Interviewer: The target is a DUF4124 domain-containing protein from Gammaproteobacteria.

Target sequence: MTRKLLISLFLLSLGPFSHAAVYQWTDANGQTHFGDRPPAKASSKEVRVNAAPAQADATARDRQQKMTEFLEQQQKEREERQAKEAKARQQAEKQEELCRNLQARLKHLESVSTFYDINEKGEREYVSEEENQQIRDRFRAKVKETCGE

Starting minibinder: MLDPAEIFIKGGPPPILSTVEGHEIYVRELEKLVDRVPPENRARFETLLEEARELIEELRRLEADGGSDEAAKDEVTERIQNLYFQLSQIEVSS

Predicted structure:
């Protein structure tokens, strides 16, 4: 939609400006001329002066477009791969941090002789030695499961 | 007389809590310490407390749902305990 509008706008923008169009025509003697305005009664071909030899090599333009599309596709694939790798690194960093925290907690828990709960009155309720052992064993198992030992 | 939560933070590791009510009591006691946390650590202390309150509320919802998902309750409980450990590492001024 906008491409047709842009082309139309370009053709309508004929103010004091940029017209890169160059006309080629043949005079009555068979000589070729170039100018910015064709003569009134000579046959002429509009040769649009672009950044490259005008319209003369559609094959080169096609190759350039395909190269551009290929490079854009390669960049999209690279960006997708980089995003996937960044996400994987972030997850690994979160896992590593979790593991370091669990190991620090395990070290601290192993230095505690008696664990405790808090009852509804806000008082400490110490657990039995059997419960202490179960708490330590469960936490060691959790660290092993989380940290891959 | 010393606040029980202050004693818990200064005197040893955080408790291992078995009930939502125990969690609520403990967090409420920790909240009383905010003004005694050094200013440079106060924002982190409050952030950790807010995170703990949110997880305790999630734990209550899981228990009210008929105790259907023990793995989810264990996950939430572990996250709360990790927050308590982090809170215990923040010094409180006397």
């Amino acid at each position: 939609m906008t491409r047709k509008l842009l082309i139309s706008l370009f053709l309508l923008s004929l103010g004091p400006f940029s017209h890169a169009a160059v006309y080629q025509w043949t005079d009555a003697n068979g000589q070729t001329h170039f100018g910015d305005r064709p003569p009134a009664k000579a046959s002429s071909k509009e040769v649009r002066v672009n950044a490259a030899p005008a319209q003369a090599d559609a094959t080169a333009r096609d190759r350039q477009q395909k190269m551009t599309e290929f490079l854009e596709q390669q960049q999209k694939e690279r960006e997708e791969r980089q995003a996937k790798e960044a996400k994987a690194r972030q997850q690994a960093e979160k896992q590593e941090e979790l593991c370091r925290n669990l190991q620090a907690r395990l070290k601290h828990l192993e230095s505690v002789s008696t664990f405790y709960d808090i009852n509804e009155k806000g008082e400490r309720e110490y657990v039995s030695e059997e419960e202490n052992q179960q708490i330590r064993d469960r936490f060691r198992a959790k660290v092993k499961e989380t940290c891959g030992e | 007389m010393l606040d029980p939560a202050e004693i818990f933070i200064k005197g040893g590791p955080p408790p291992i809590l078995s009930t939502v009510e125990g969690h609520e009591i403990y967090v409420r006691e920790l909240e009383k310490l905010v003004d005694r946390v050094p200013p440079e650590n106060r924002a982190r202390f409050e952030t950790l407390l807010e995170e703990a309150r949110e997880l305790i509320e999630e734990l209550r919802r899981l228990e009210a749902d008929g105790g259907s998902d023990e793995a989810a309750k264990d996950e939430v409980t572990e996250r709360i305990q990790n927050l308590y450990f982090q809170l215990s590492q923040i010094e409180v001024s006397s």

All structures and effects on binding here are computed estimates, untested by experiment.

Would the P15R candidate bind the target better or worse than the starting design?

Designer: Worse, by prediction. Pro15, in a binder loop, rests against the target's strand residues Tyr116 and Ile118. Arginine keeps only Tyr116, and the binder's nearby Pro13 loses target Val112, though some packing appears elsewhere. A compact, rigid ring probably suits this nonpolar patch better than a flexible, charged chain.

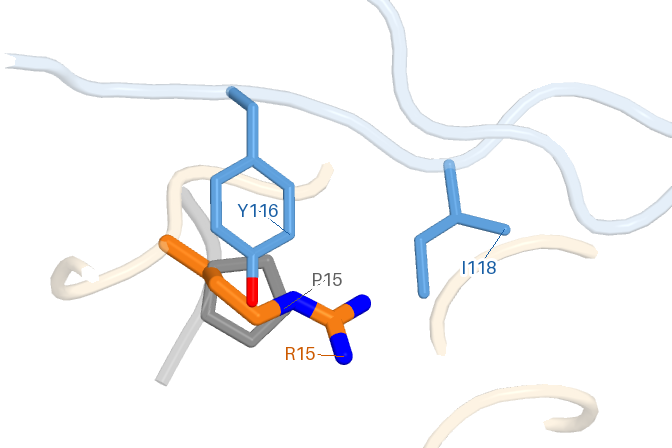
P15R beside target Tyr116 and Ile118, with the old side chain gray, the new one orange and target residues blue. Here and below, any dashes link polar atoms that lie close in one sampled model; the discussion ignores those that don't recur across predictions.

Interviewer: How would F8R change the binder's engagement with the target?

Designer: Predicted engagement stays about the same. The binder's loop residue Phe8 lies against target Ile118, while arginine finds no lasting partner. That contact seems dispensable, and the starting design stays.

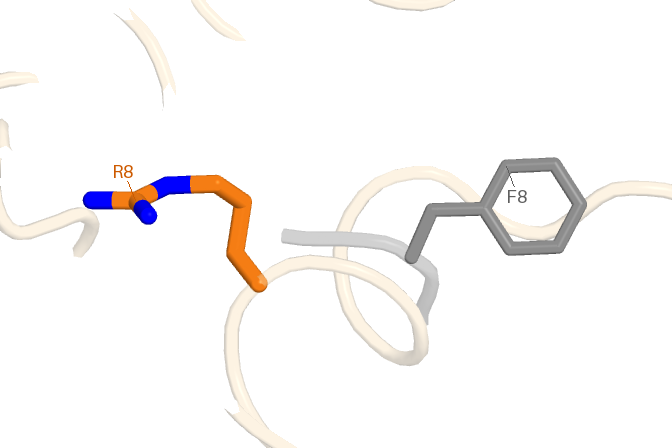
F8R, with the old binder laid onto the new pose and no target residue close enough to draw.

Interviewer: Is P13L with F85Q an improvement for binding?

Designer: No, it's predicted to be a large step backward. The binder's loop Pro13 touches target His108 and Val112, and its Phe85, on helix 3, covers Ala104, Arg105 and His108 on a target helix. The candidate has no reliable placement, so its contacts are unknown. Losing loop stiffness or a broad aromatic face could each be responsible.

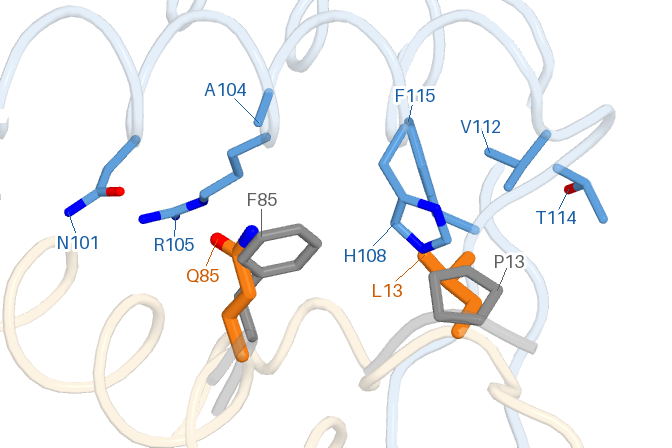
P13L and F85Q, with target residues including Ala104, Arg105, His108 and Val112.

Interviewer: How would you describe the impact of P15R with Y26L on binding?

Designer: Negative, going by the prediction. The binder's Pro15 and its Tyr26, on helix 1, both meet target Ile118. The new pose is too uncertain to interpret. Since P15R already does worse alone, this says little about leucine at position 26.

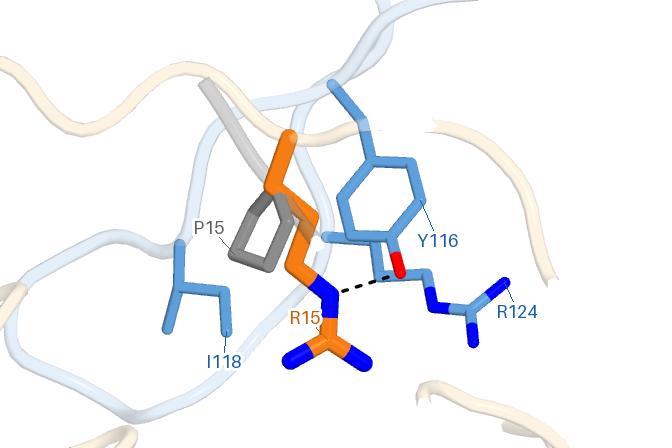
P15R with target Tyr116, Ile118 and Arg124.

Interviewer: Does E78D with S88Y weaken the interaction?

Designer: No, the modelled interaction tightens. Both sit on binder helix 3. Glu78 forms a salt bridge with target Arg105 and touches Lys142, whereas the shorter aspartate pairs with both positive charges. Binder Ser88 has no stable contact, but tyrosine reaches target His108. The binder's Pro4 and Ile16 also pick up target Ile118 and Ile135, respectively. Charge pairing and added packing could both help, and I can't separate them. Both edits carry forward into the best design so far.

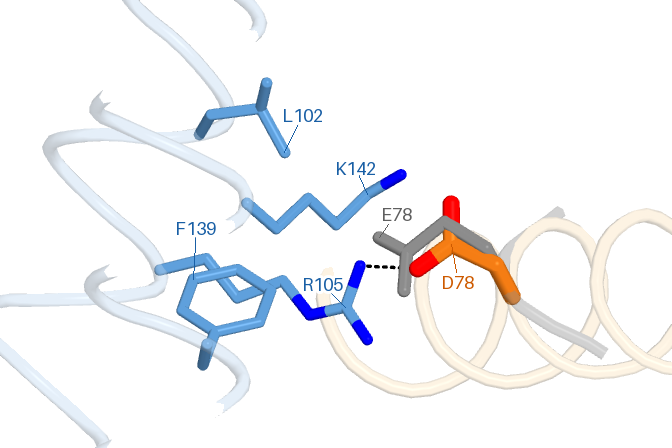
E78D with target Leu102, Arg105, Phe139 and Lys142.

Interviewer: Will the target be bound less tightly after Y88I?

Designer: No, about equally tightly in the prediction. Isoleucine leans on target His108 as tyrosine does, suggesting that this contact needs some nonpolar bulk but no aromatic ring. The binder keeps Tyr88.

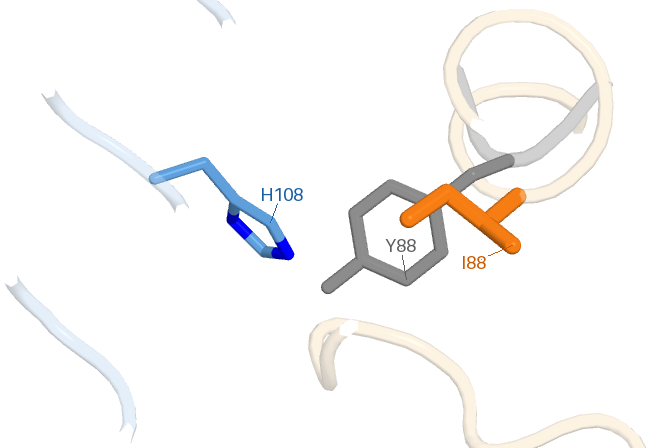
Y88I beside target His108.

Interviewer: Would I16V with F85R bind better or worse than the best design so far?

Designer: Far worse, by prediction. The binder's loop Ile16 contacts target Phe115 and Ile135 and forms a backbone hydrogen bond with Tyr116, while binder Phe85 sits against the target helix. No trustworthy pose emerges after the edits. Arginine at 85 would bring positive charge near target Arg105, a plausible problem, but this pair doesn't isolate it.

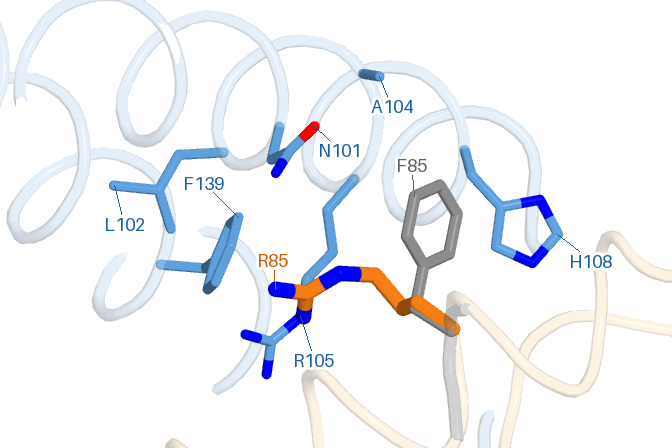
F85R, with the candidate laid onto the earlier design's pose, near target Ala104, Arg105 and His108.

Interviewer: How would L17F change engagement?

Designer: It weakens predicted engagement. Leu17 in the binder loop fits against the target's strand residues Asp117 and Ile118, and phenylalanine retains only Ile118. The larger, flat ring may fit this spot less well, although both side chains are hydrophobic.

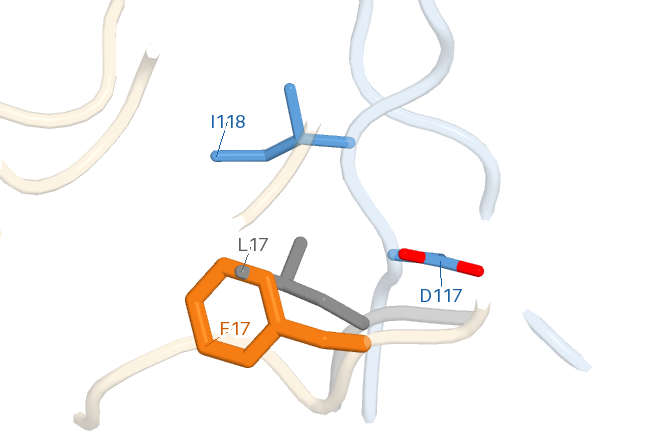
L17F with target Asp117 and Ile118.

Interviewer: Is P13M with I16L an improvement over the best design so far?

Designer: No, predicted binding falls a long way. Binder Pro13 touches target Val112. Methionine keeps that, adds target Leu109 and Phe115, and makes a backbone hydrogen bond to Tyr116. Leucine at 16 keeps isoleucine's partners. These contacts don't explain the loss, though giving up proline's rigidity might make the loop costlier to order.

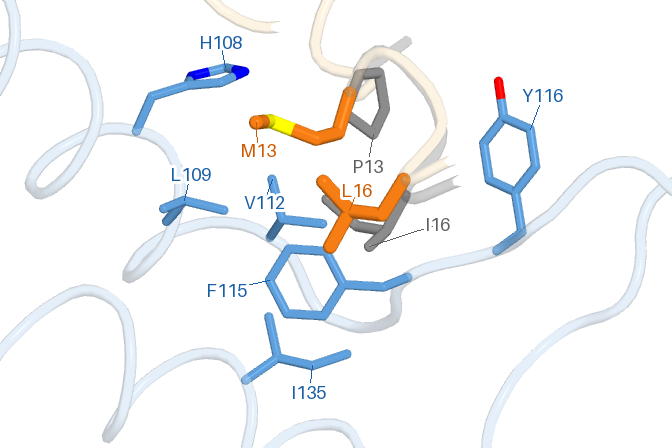
P13M and I16L, with target residues including Leu109, Val112, Phe115, Tyr116 and Ile135.

Interviewer: What is the impact of P4V with P15M on binding?

Designer: It's expected to be negative. The binder's loop Pro4 touches target Ile118, and valine loses that contact. Methionine at 15 keeps target Tyr116 and adds Ile118, while the binder's Pro13 and Pro14 gain packing too. Removing these prolines may cost more than the extra contacts return, but neither edit can be singled out.

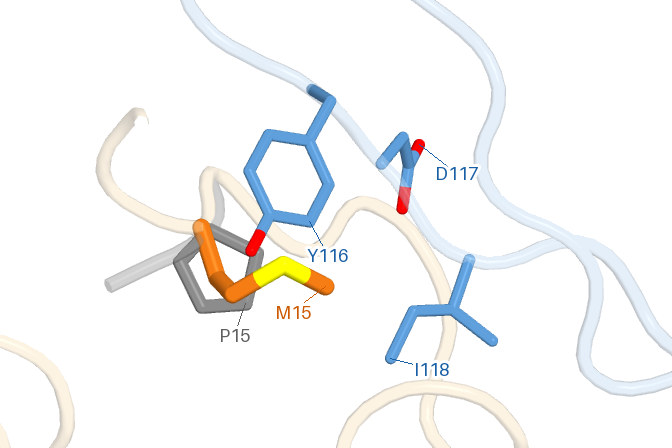
P15M with target Tyr116, Asp117 and Ile118.

Interviewer: Does S18L with Y88V weaken the interaction?

Designer: Yes, the modelled interaction weakens greatly. The binder's loop Ser18 hydrogen-bonds to target Asp117 through both backbone and side chain, and its Tyr88 meets target His108. The candidate can't be placed with confidence. Leucine's side chain cannot hydrogen-bond to a carboxylate, and valine may be too short to reach the histidine, so either could contribute.

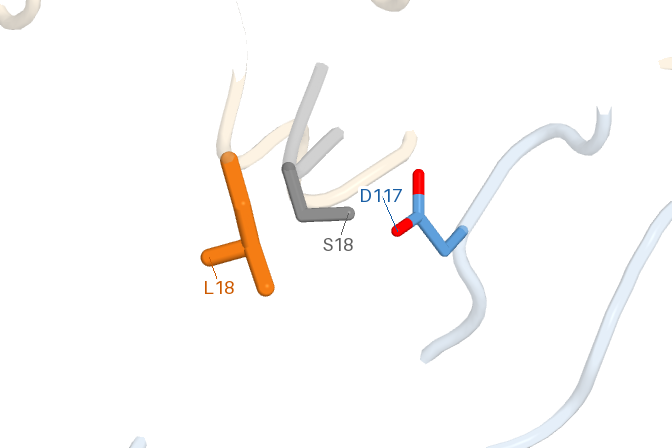
S18L beside target Asp117.

Interviewer: Will the target be bound less tightly after P14M?

Designer: No, more tightly, the prediction says. The binder's loop Pro14 only grazes target His108 and Tyr116. Methionine settles against target Val112 and Phe115, and its backbone hydrogen-bonds with those of Thr114 and Tyr116. Proline lacks an amide hydrogen, so replacing it probably lets the loop pair with the target like a strand.

Other contacts shift too. The binder's Gly11 gains a backbone bond with target Ser113, its Pro13 moves from target Val112 to Thr114, and its Leu2 replaces its Ile7 against target Arg124. Binder Pro4 leaves target Ile118. P14M joins the best design so far.

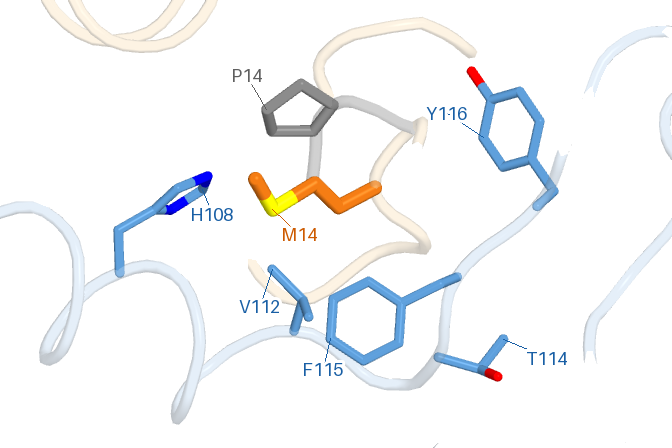
P14M, with the old binder laid onto the new pose, near target Val112, Thr114, Phe115 and Tyr116.

Interviewer: Would the G11Y candidate bind better or worse than that design?

Designer: It's predicted to bind worse. The backbone bond between binder Gly11 and target Ser113 disappears, and tyrosine merely brushes target Ser111, Val112 and Ser113. Glycine's small size and conformational freedom may be what let the backbones meet.

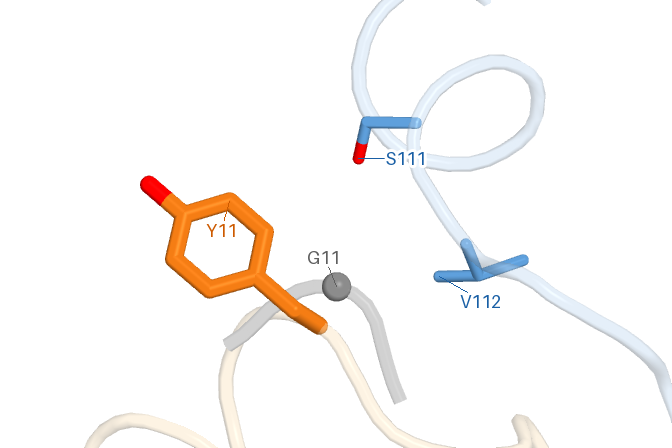
G11Y with target Ser111 and Val112.

Interviewer: How would I16V alone change engagement?

Designer: It leaves computed engagement essentially unchanged. Valine preserves the contact with target Phe115 and the backbone bond with Tyr116, and also touches Ile135. This points toward F85R as the trouble in the earlier pair, although the loop has changed since then. The binder keeps Ile16.

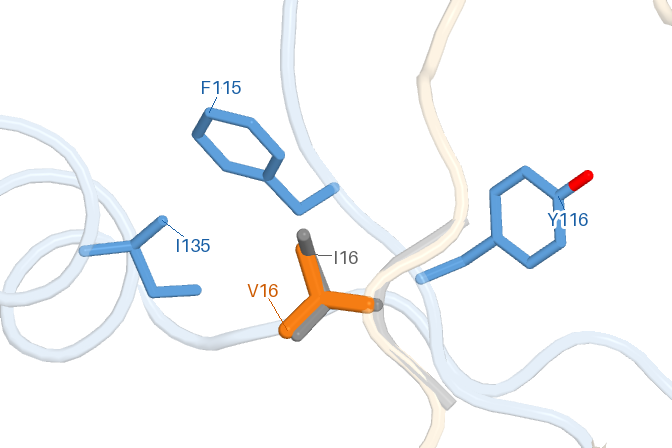
I16V with target Phe115, Tyr116 and Ile135.

Interviewer: Is G12K with M14E an improvement?

Designer: No, it's a step backward for predicted binding. The binder's loop Gly12 has a backbone bond with target Ser113, which lysine loses. Glutamate at 14 retains methionine's partners, touches target Leu109 and hydrogen-bonds to His108, while binder Glu6 gains a salt bridge with target Arg124. The lost backbone bond, or the cost of placing a charge among nonpolar residues, may outweigh those gains.

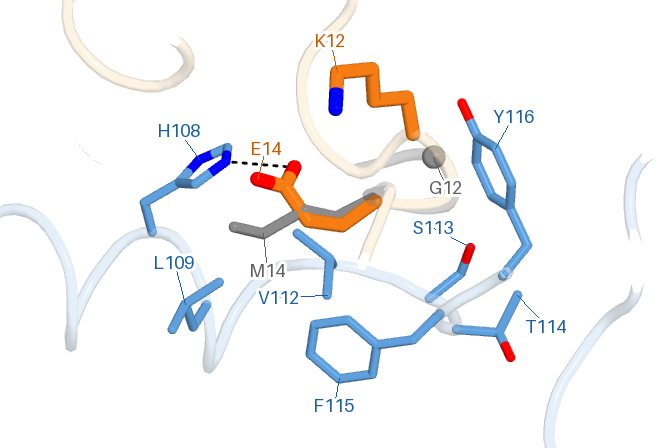
M14E and G12K, with target residues including His108, Val112, Ser113 and Phe115.

Interviewer: How would you describe the impact of S18H on binding?

Designer: Negligible, according to the prediction. Histidine preserves serine's backbone and side-chain hydrogen bonds to target Asp117 and adds some packing against it. A larger residue seems acceptable when it can still make those bonds. The binder keeps Ser18.

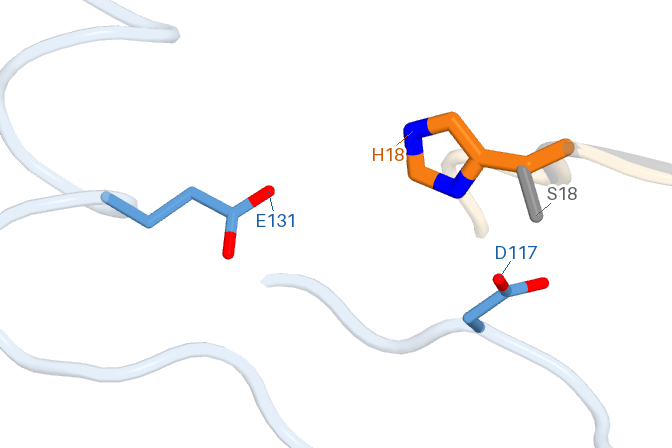
S18H with target Asp117 and Glu131.

Interviewer: Which design is best overall?

Designer: The one carrying P14M, E78D and S88Y. It's predicted to bind far better than the starting design, and its interface is modelled with confidence.

Final sequence: MLDPAEIFIKGGPMPILSTVEGHEIYVRELEKLVDRVPPENRARFETLLEEARELIEELRRLEADGGSDEAAKDEVTDRIQNLYFQLYQIEVSS

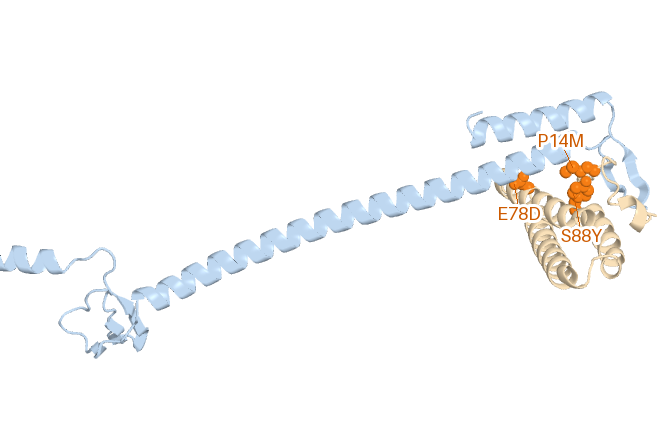
The whole final complex, with the target pale blue, the binder pale orange and the side chains from P14M, E78D and S88Y as orange spheres.

Interviewer: What does this target want from a binder?

Designer: The predictions favor a binder loop whose backbone pairs with the target from Ser113 to Tyr116. In that loop, they favor glycine at 11 and probably 12, proline at 15 and probably 13, and a nonpolar residue with a free backbone amide at 14, such as methionine, against target Val112 and Phe115. Binder position 16 takes isoleucine or valine, 17 prefers leucine to phenylalanine, and 18 suits a hydrogen-bond partner for target Asp117. The binder's Ile25 and Tyr26 also cover target Ile118, though neither is tested alone.

On binder helix 3, the favored combination is aspartate at 78 pairing with target Arg105 and Lys142, phenylalanine at 85 against the target helix, and tyrosine or isoleucine at 88 on target His108.

The predictions argue against bulk at binder position 11 and arginine at 15. Less certainly, because the evidence comes from paired edits, they discourage charge at 12 or 14, a purely nonpolar side chain at 18, and a polar or charged one at 85.